# Substitutions in a nanobody against a fungal crystallin-domain protein

The starting design is a 120-residue nanobody that rests its CDR2, CDR3 and one framework face against the target, a Streptomyces killer toxin-like beta/gamma crystallin domain-containing protein from Sordariomycetes. Structures and binding outcomes alike are computed, and none has been measured.

Target sequence: MVRITAASVLAVAATYLQSVSAIKEIDLFSCFGDTQVGINKYFSLGTRAPTDSRVIFRCWADAGETNIDVGNVVTYNSGNNAGFLEYEPGDGWLYRHNFGKNVWNNTRNGKGWGAVVKIHIN

Starting design: QVQLQESGGGLVQPGGSLRLSCTASESLSSLNSVGWYRQISGKERELVARIVIKTGSADYSDSVKGRFTITRDNTKNTVYLQMNSLKRGDTAVYYCNAIIFEGGGVYVIWGQGTQVTVSS

Numbering is sequential along each chain and follows no antibody scheme. In the framework, binder Y37 and W110 flank target W104, while binder R45 and L47 form backbone hydrogen bonds with target W104 and N102. CDR2 meets a target loop at T35, I39 and N40. In CDR3, binder I99, F101, V106 and V108 cover a hydrophobic surface made of target L28, F29, F32, F57 and W104, and binder E102 forms a salt bridge with target R54.

Each candidate is built on and compared with the working design, the best so far.

## Y107G

The takeaway for Y107G is that predicted binding deteriorates sharply. In CDR3, binder Y107 lies against target R54, and with glycine there the nanobody cannot be placed reliably. Glycine may leave the loop too flexible between the contacting valines. The starting design is kept.

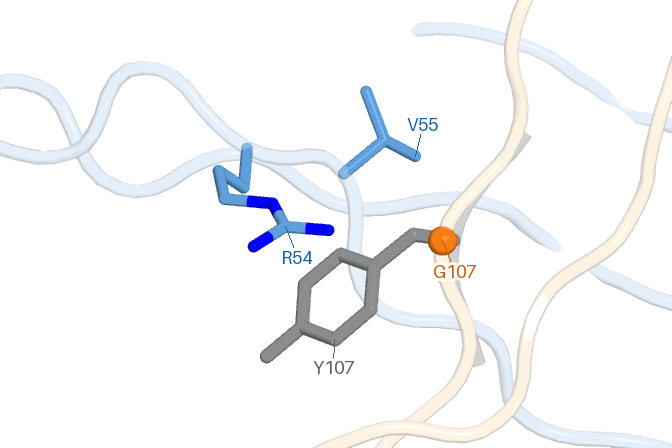
Y107G laid onto the earlier pose near target R54 and V55, with the old side chain gray, the new one orange and target residues blue. In every panel, a dashed line is a polar contact in that particular model; only those that persist from model to model count as bonds in the text.

## G105E

Given G105E, the model expects diminished binding. Binder G105, in CDR3, only grazes target L28, and the glutamate candidate has no dependable pose. A charged side chain may be hard to accommodate in this version of the loop. The substitution is not retained.

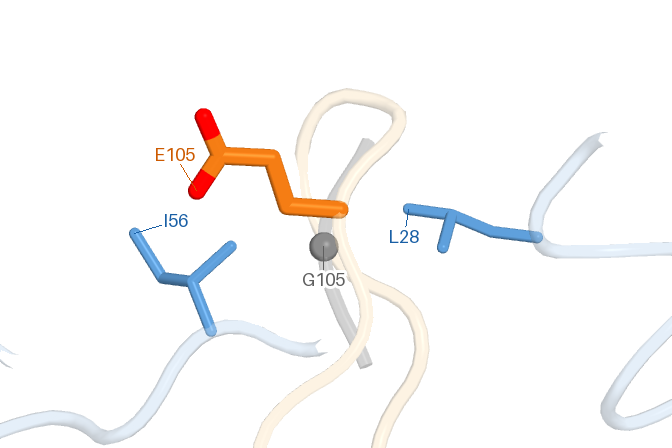
G105E with target L28 and I56.

## D59W

Bearing D59W, the binder is predicted to bind much less strongly. Binder D59, in CDR2, hydrogen-bonds to target N40, whereas the tryptophan candidate finds no clear placement. A bulky indole may be a poor substitute for a short polar group here, and aspartate stays.

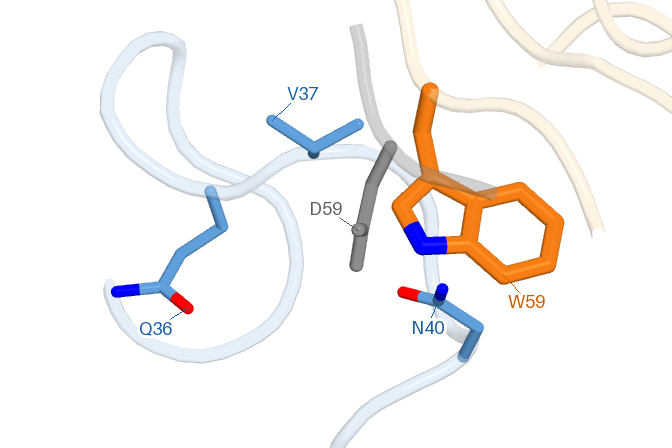
D59W with target Q36, V37 and N40.

## Y107T

Should Y107T be made, predicted recognition of the target improves greatly. Threonine gives up the tyrosine's contact with target R54 and makes no persistent contact of its own, so the benefit is probably indirect. Unlike glycine, a β-branched residue favors an extended backbone, which could position the neighboring valines.

This candidate becomes the working design. In its model, binder V106 also reaches target F57, binder I99 reaches target W104, and binder F101 reaches target G33.

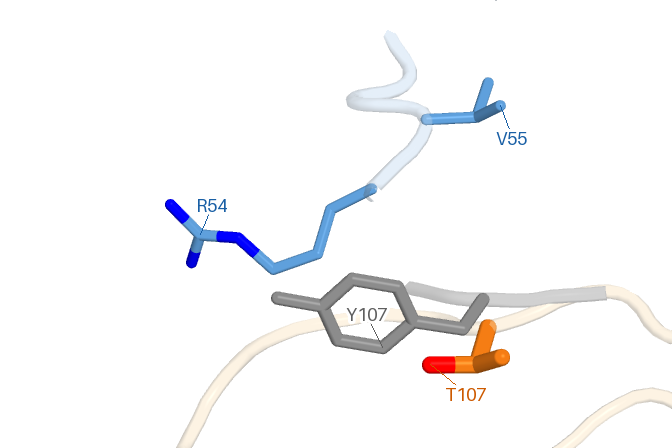
Y107T with target R54 and V55.

## D59S and V108I

If D59S and V108I go ahead, the working design is predicted to remain by far the better binder. Binder D59 hydrogen-bonds to target N40, and binder V108 sits against target F57 and W104. With a shorter side chain at the first site and a larger one at the second, the pose becomes uncertain. Either change could be responsible, and both are dropped.

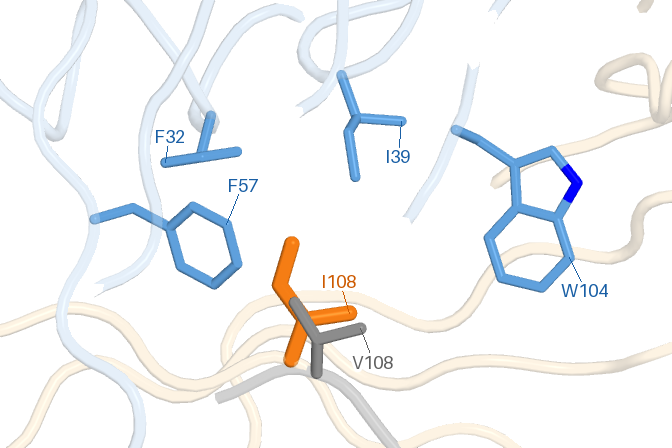
V108I with target F32, I39, F57 and W104.

## F101L and V106A

F101L with V106A is expected to lower affinity. Binder F101 covers target F29, F32 and G33 on a helix, and binder V106 spans target L28, F32 and F57. The smaller replacements each keep only target F32, and binder I99 loses target W104. Thinner hydrophobic coverage plausibly explains the decline, and the pair is set aside.

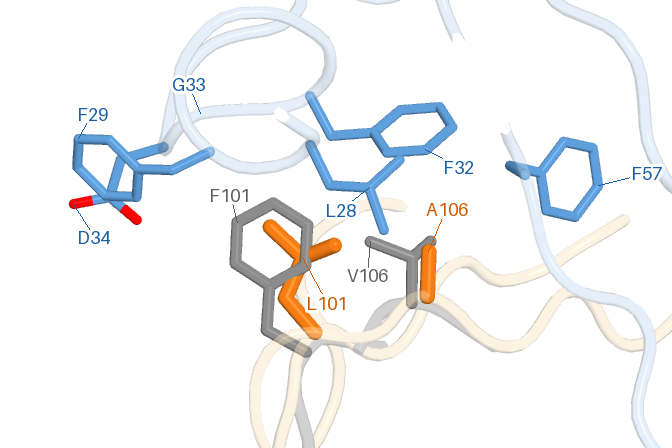
F101L and V106A with target L28, F29, F32, G33 and F57.

## V106M

For V106M, the takeaway is a steep fall in predicted binding. Methionine keeps the valine's contacts with target F32 and F57 but loses L28. Binder I99 also parts from target W104, and binder F101 from target G33. The longer chain appears to unsettle its neighbors, suggesting that shape matters here as well as hydrophobicity. Valine stays.

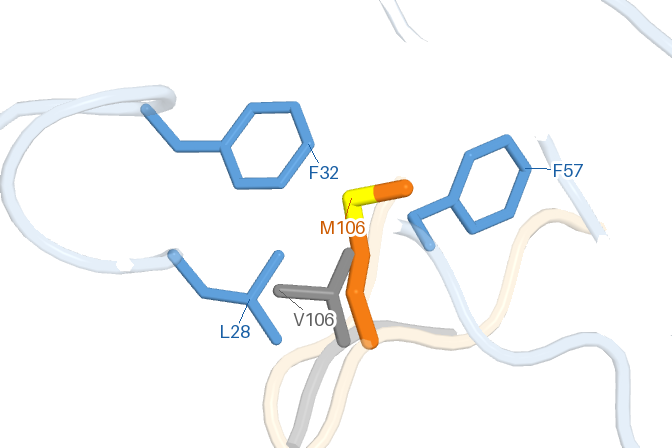
V106M with target L28, F32 and F57.

## V52D

Given V52D, the model expects greatly diminished binding. Binder V52, in CDR2, rests against target T35, and the aspartate candidate has no trustworthy pose. Shielding a carboxylate from water at a formerly nonpolar contact is a likely cost. The working design stands.

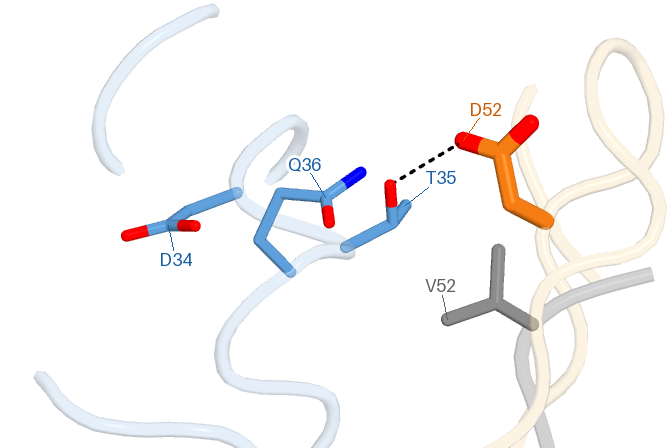
V52D with target D34, T35 and Q36.

## F101Y and V106A

Bearing F101Y and V106A, the binder is predicted to bind less strongly. Tyrosine keeps the phenylalanine's contacts with target F29 and F32 and hydrogen-bonds to the backbone of target G33. Alanine again loses target L28 and F57, and binder I99 loses target W104.

Elsewhere, binder S57 gains a hydrogen bond to target Q36, and binder W110 meets target N106. These additions apparently do not offset the lost packing, although the two substitutions are not separated. The pair is not adopted.

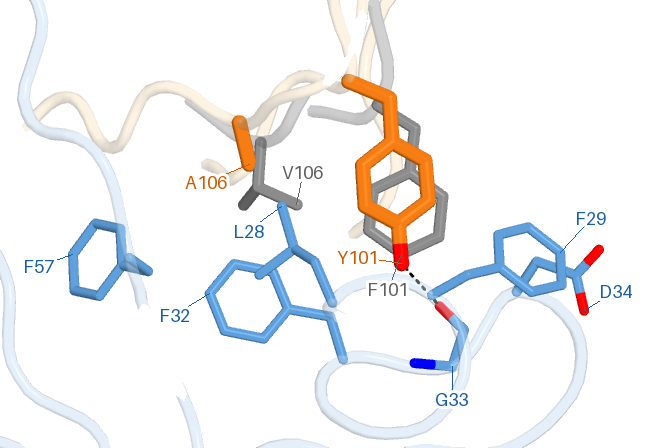
F101Y and V106A with target L28, F29, F32, G33 and F57.

## V108W

Should V108W be made, predicted recognition deteriorates severely. Binder V108 fits against the rings of target F57 and W104, and with tryptophan no convincing pose emerges. The space probably cannot take another large ring, so valine is kept.

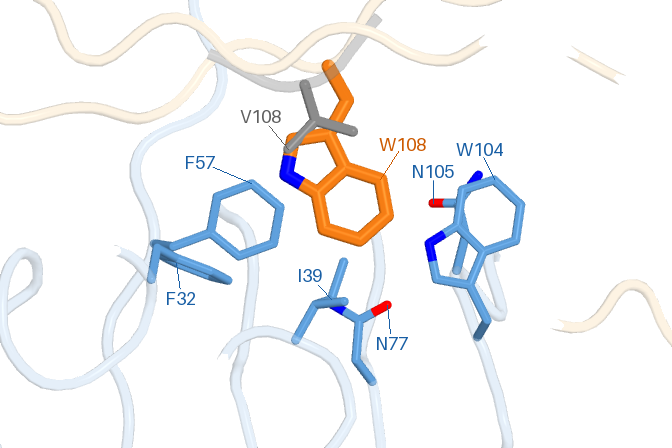
V108W with target F32, I39, F57 and W104.

## N32Y and V52Q

If N32Y and V52Q go ahead, the candidate is predicted to fall far short of the working design. Binder N32, in CDR1, hydrogen-bonds to the backbone of target G33, and binder V52 contacts target T35. Both replacements are larger and may crowd this stretch of the target, but the pose is too uncertain to tell. Neither is carried forward.

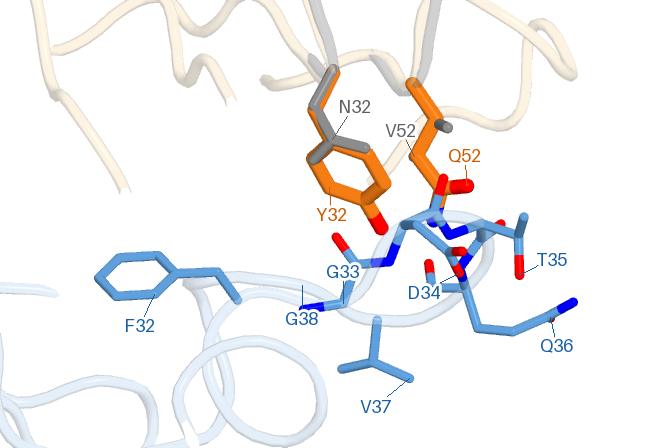
N32Y and V52Q laid onto the earlier pose near target G33, D34, T35 and Q36.

## N32W and V108M

N32W with V108M is expected to lower affinity substantially. Tryptophan removes the binder amide that bonds to target G33, and methionine puts a longer chain where valine meets target F57 and W104. The complex cannot be modelled with assurance, and added bulk at either site could be the cause. Both are discarded.

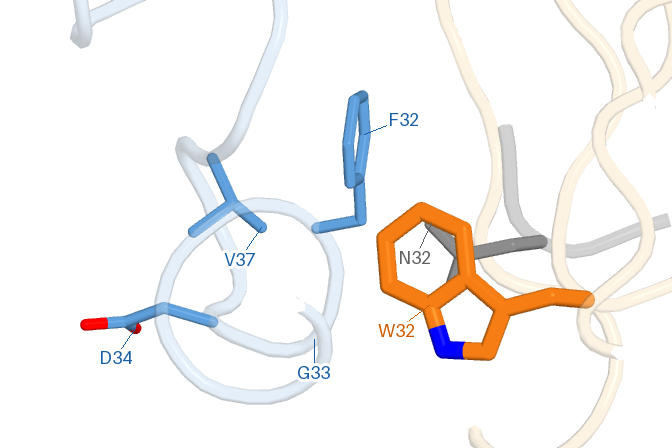
N32W with target F32, G33, D34 and V37.

## R50K and V108I

The takeaway for R50K with V108I is much weaker predicted binding. Binder R50, in CDR2, lies along target I39. Lysine keeps the charge but lacks the flat guanidinium group, while isoleucine enlarges the residue facing target F57 and W104. Both changes are conservative, yet the pair yields no reliable pose and is dropped.

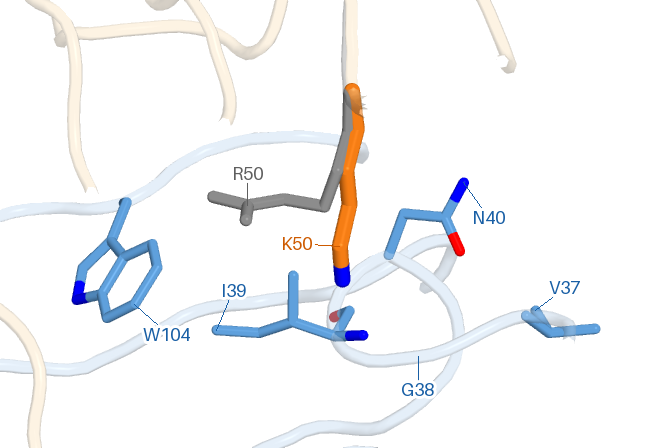
R50K laid onto the earlier pose near target G38, I39, N40 and W104.

## I99V and V106L

Given I99V and V106L, the model expects far poorer binding. Shortened to valine, binder position 99 leaves target F32 and W104 and touches I39 instead. Leucine at binder position 106, like methionine, keeps target F32 and F57 but loses L28. Binder F101 also loses target F29, and binder E44 loses a hydrogen bond to target Y76. Moving bulk between the two positions seems to shift the wider interface, and the working design stands.

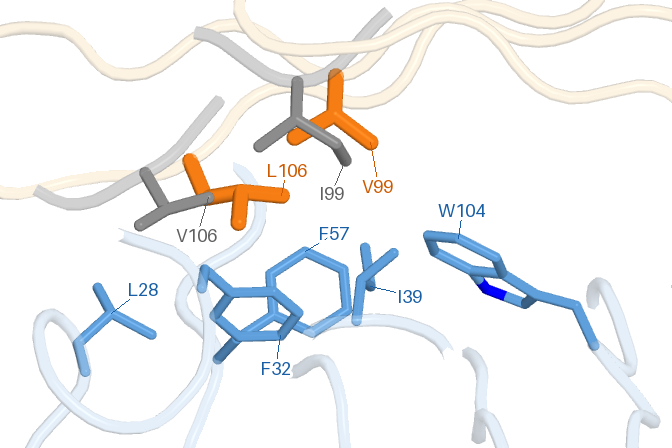
I99V and V106L with target L28, F32, I39, F57 and W104.

## V106L and V108I

Bearing V106L and V108I, the binder is predicted to bind far less strongly. The two binder valines together cover target L28, F32, F57 and W104, and enlarging both leaves the pose unresolved. This is consistent with a close-fitting surface that has little spare room. Both valines stay.

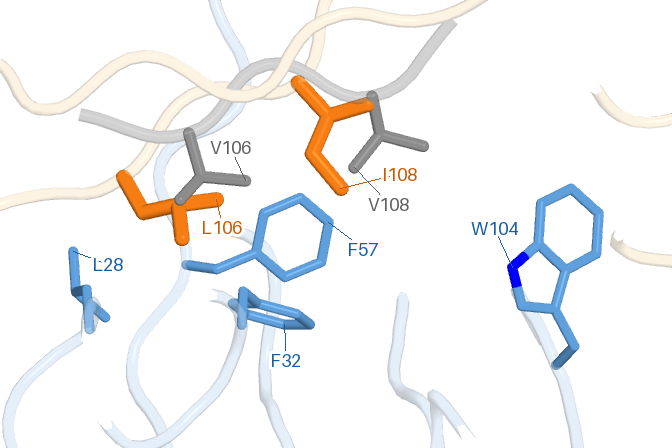
V106L and V108I with target L28, F32, F57 and W104.

## R50T

Should R50T be made, predicted recognition drops steeply. Threonine has neither the reach nor the charge of the arginine that lies against target I39, and the candidate has no settled placement. The lysine result hints that charge alone may not suffice, though V108I confounds it. Arginine is retained.

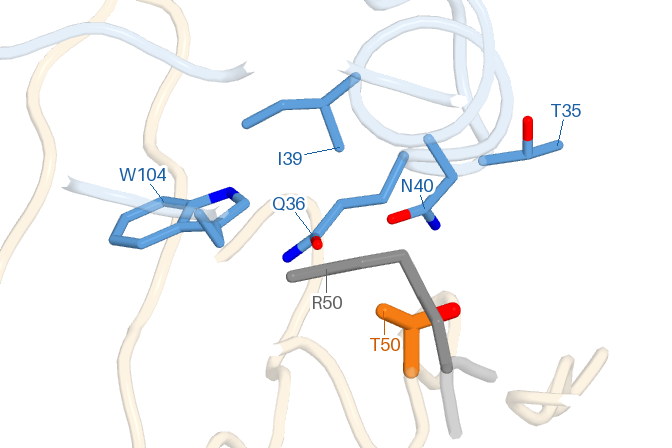
R50T with target T35, Q36, I39 and N40.

## N32D and V108A

If N32D and V108A go ahead, the working design is predicted to bind far better than the candidate. Aspartate cannot donate a side-chain hydrogen bond to the backbone of target G33 as asparagine can, and alanine offers less surface to target F57 and W104. Either could account for the poorly defined pose, and neither is kept.

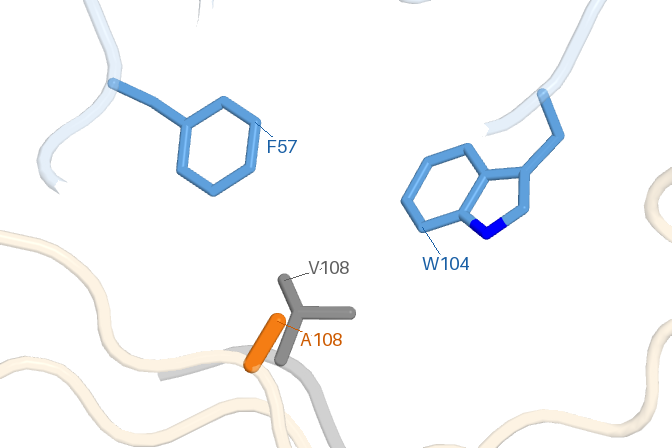
V108A with target F57 and W104.

## F101Y and G105E

F101Y with G105E is expected to raise affinity greatly. Binder Y101 retains target F29 and G33 and exchanges F32 for L28. Where glycine only brushed target L28, binder E105 forms a salt bridge with target R54. In CDR2, binder V52 and D59 gain contact with target I39, while D59 loses its hydrogen bond to target N40.

Neither substitution can take sole credit. G105E was unfavorable while binder position 107 was tyrosine, and F101Y was unfavorable alongside V106A. Replacing Y107 may have opened access to target R54, and keeping V106 may preserve the packing around the new ring. This candidate becomes the working design.

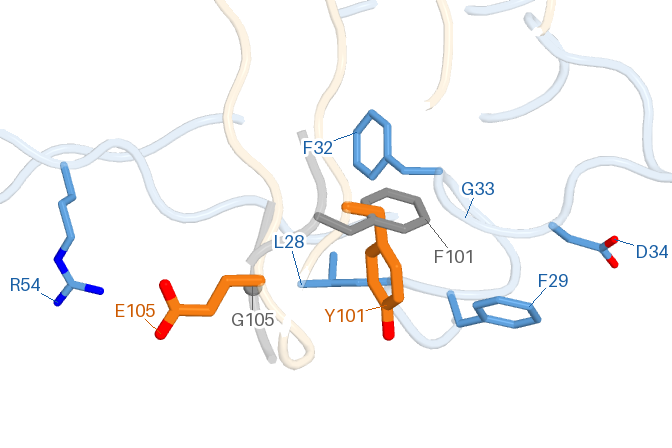
F101Y and G105E with target L28, F29, F32, G33 and R54.

## The final design

The best design overall carries F101Y, G105E and Y107T. It is predicted to bind far better than the start, and its modelled interface is well defined.

Final design: QVQLQESGGGLVQPGGSLRLSCTASESLSSLNSVGWYRQISGKERELVARIVIKTGSADYSDSVKGRFTITRDNTKNTVYLQMNSLKRGDTAVYYCNAIIYEGGEVTVIWGQGTQVTVSS

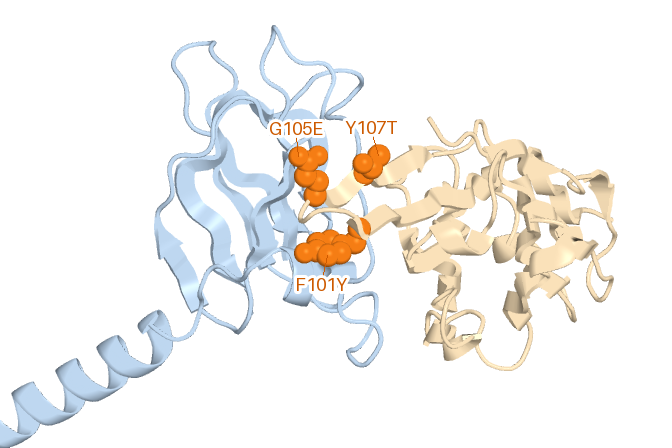
The whole final complex, with the target pale blue, the binder pale orange and the side chains that differ from the start as orange spheres.

## What the target wants from a binder

The predictions favor closely fitted hydrophobic coverage of target L28, F29, F32, F57 and W104. In the binder, this means isoleucine at 99, an aromatic ring at 101 and compact valines at 106 and 108. Every candidate that alters either valine fares worse, although only V106M and V108W are tested alone.

Around this core, the predictions favor threonine at binder position 107, probably for loop shape, and glutamate at 105 facing target R54 when T107 and Y101 accompany it. Binder R50, V52 and D59 cover target I39, supplying a long basic chain, a small nonpolar one and a short acidic one. Binder N32 is best left in place, though it is changed only in pairs. The framework's hold on the target loop from N102 to N105, through binder Y37, E44, R45, L47 and W110, persists from start to finish but is not tested by substitution.

Within the binder, the predictions argue against glycine at 107, extra bulk at 59, 106 or 108, a negative charge at 52 and a short side chain at 50.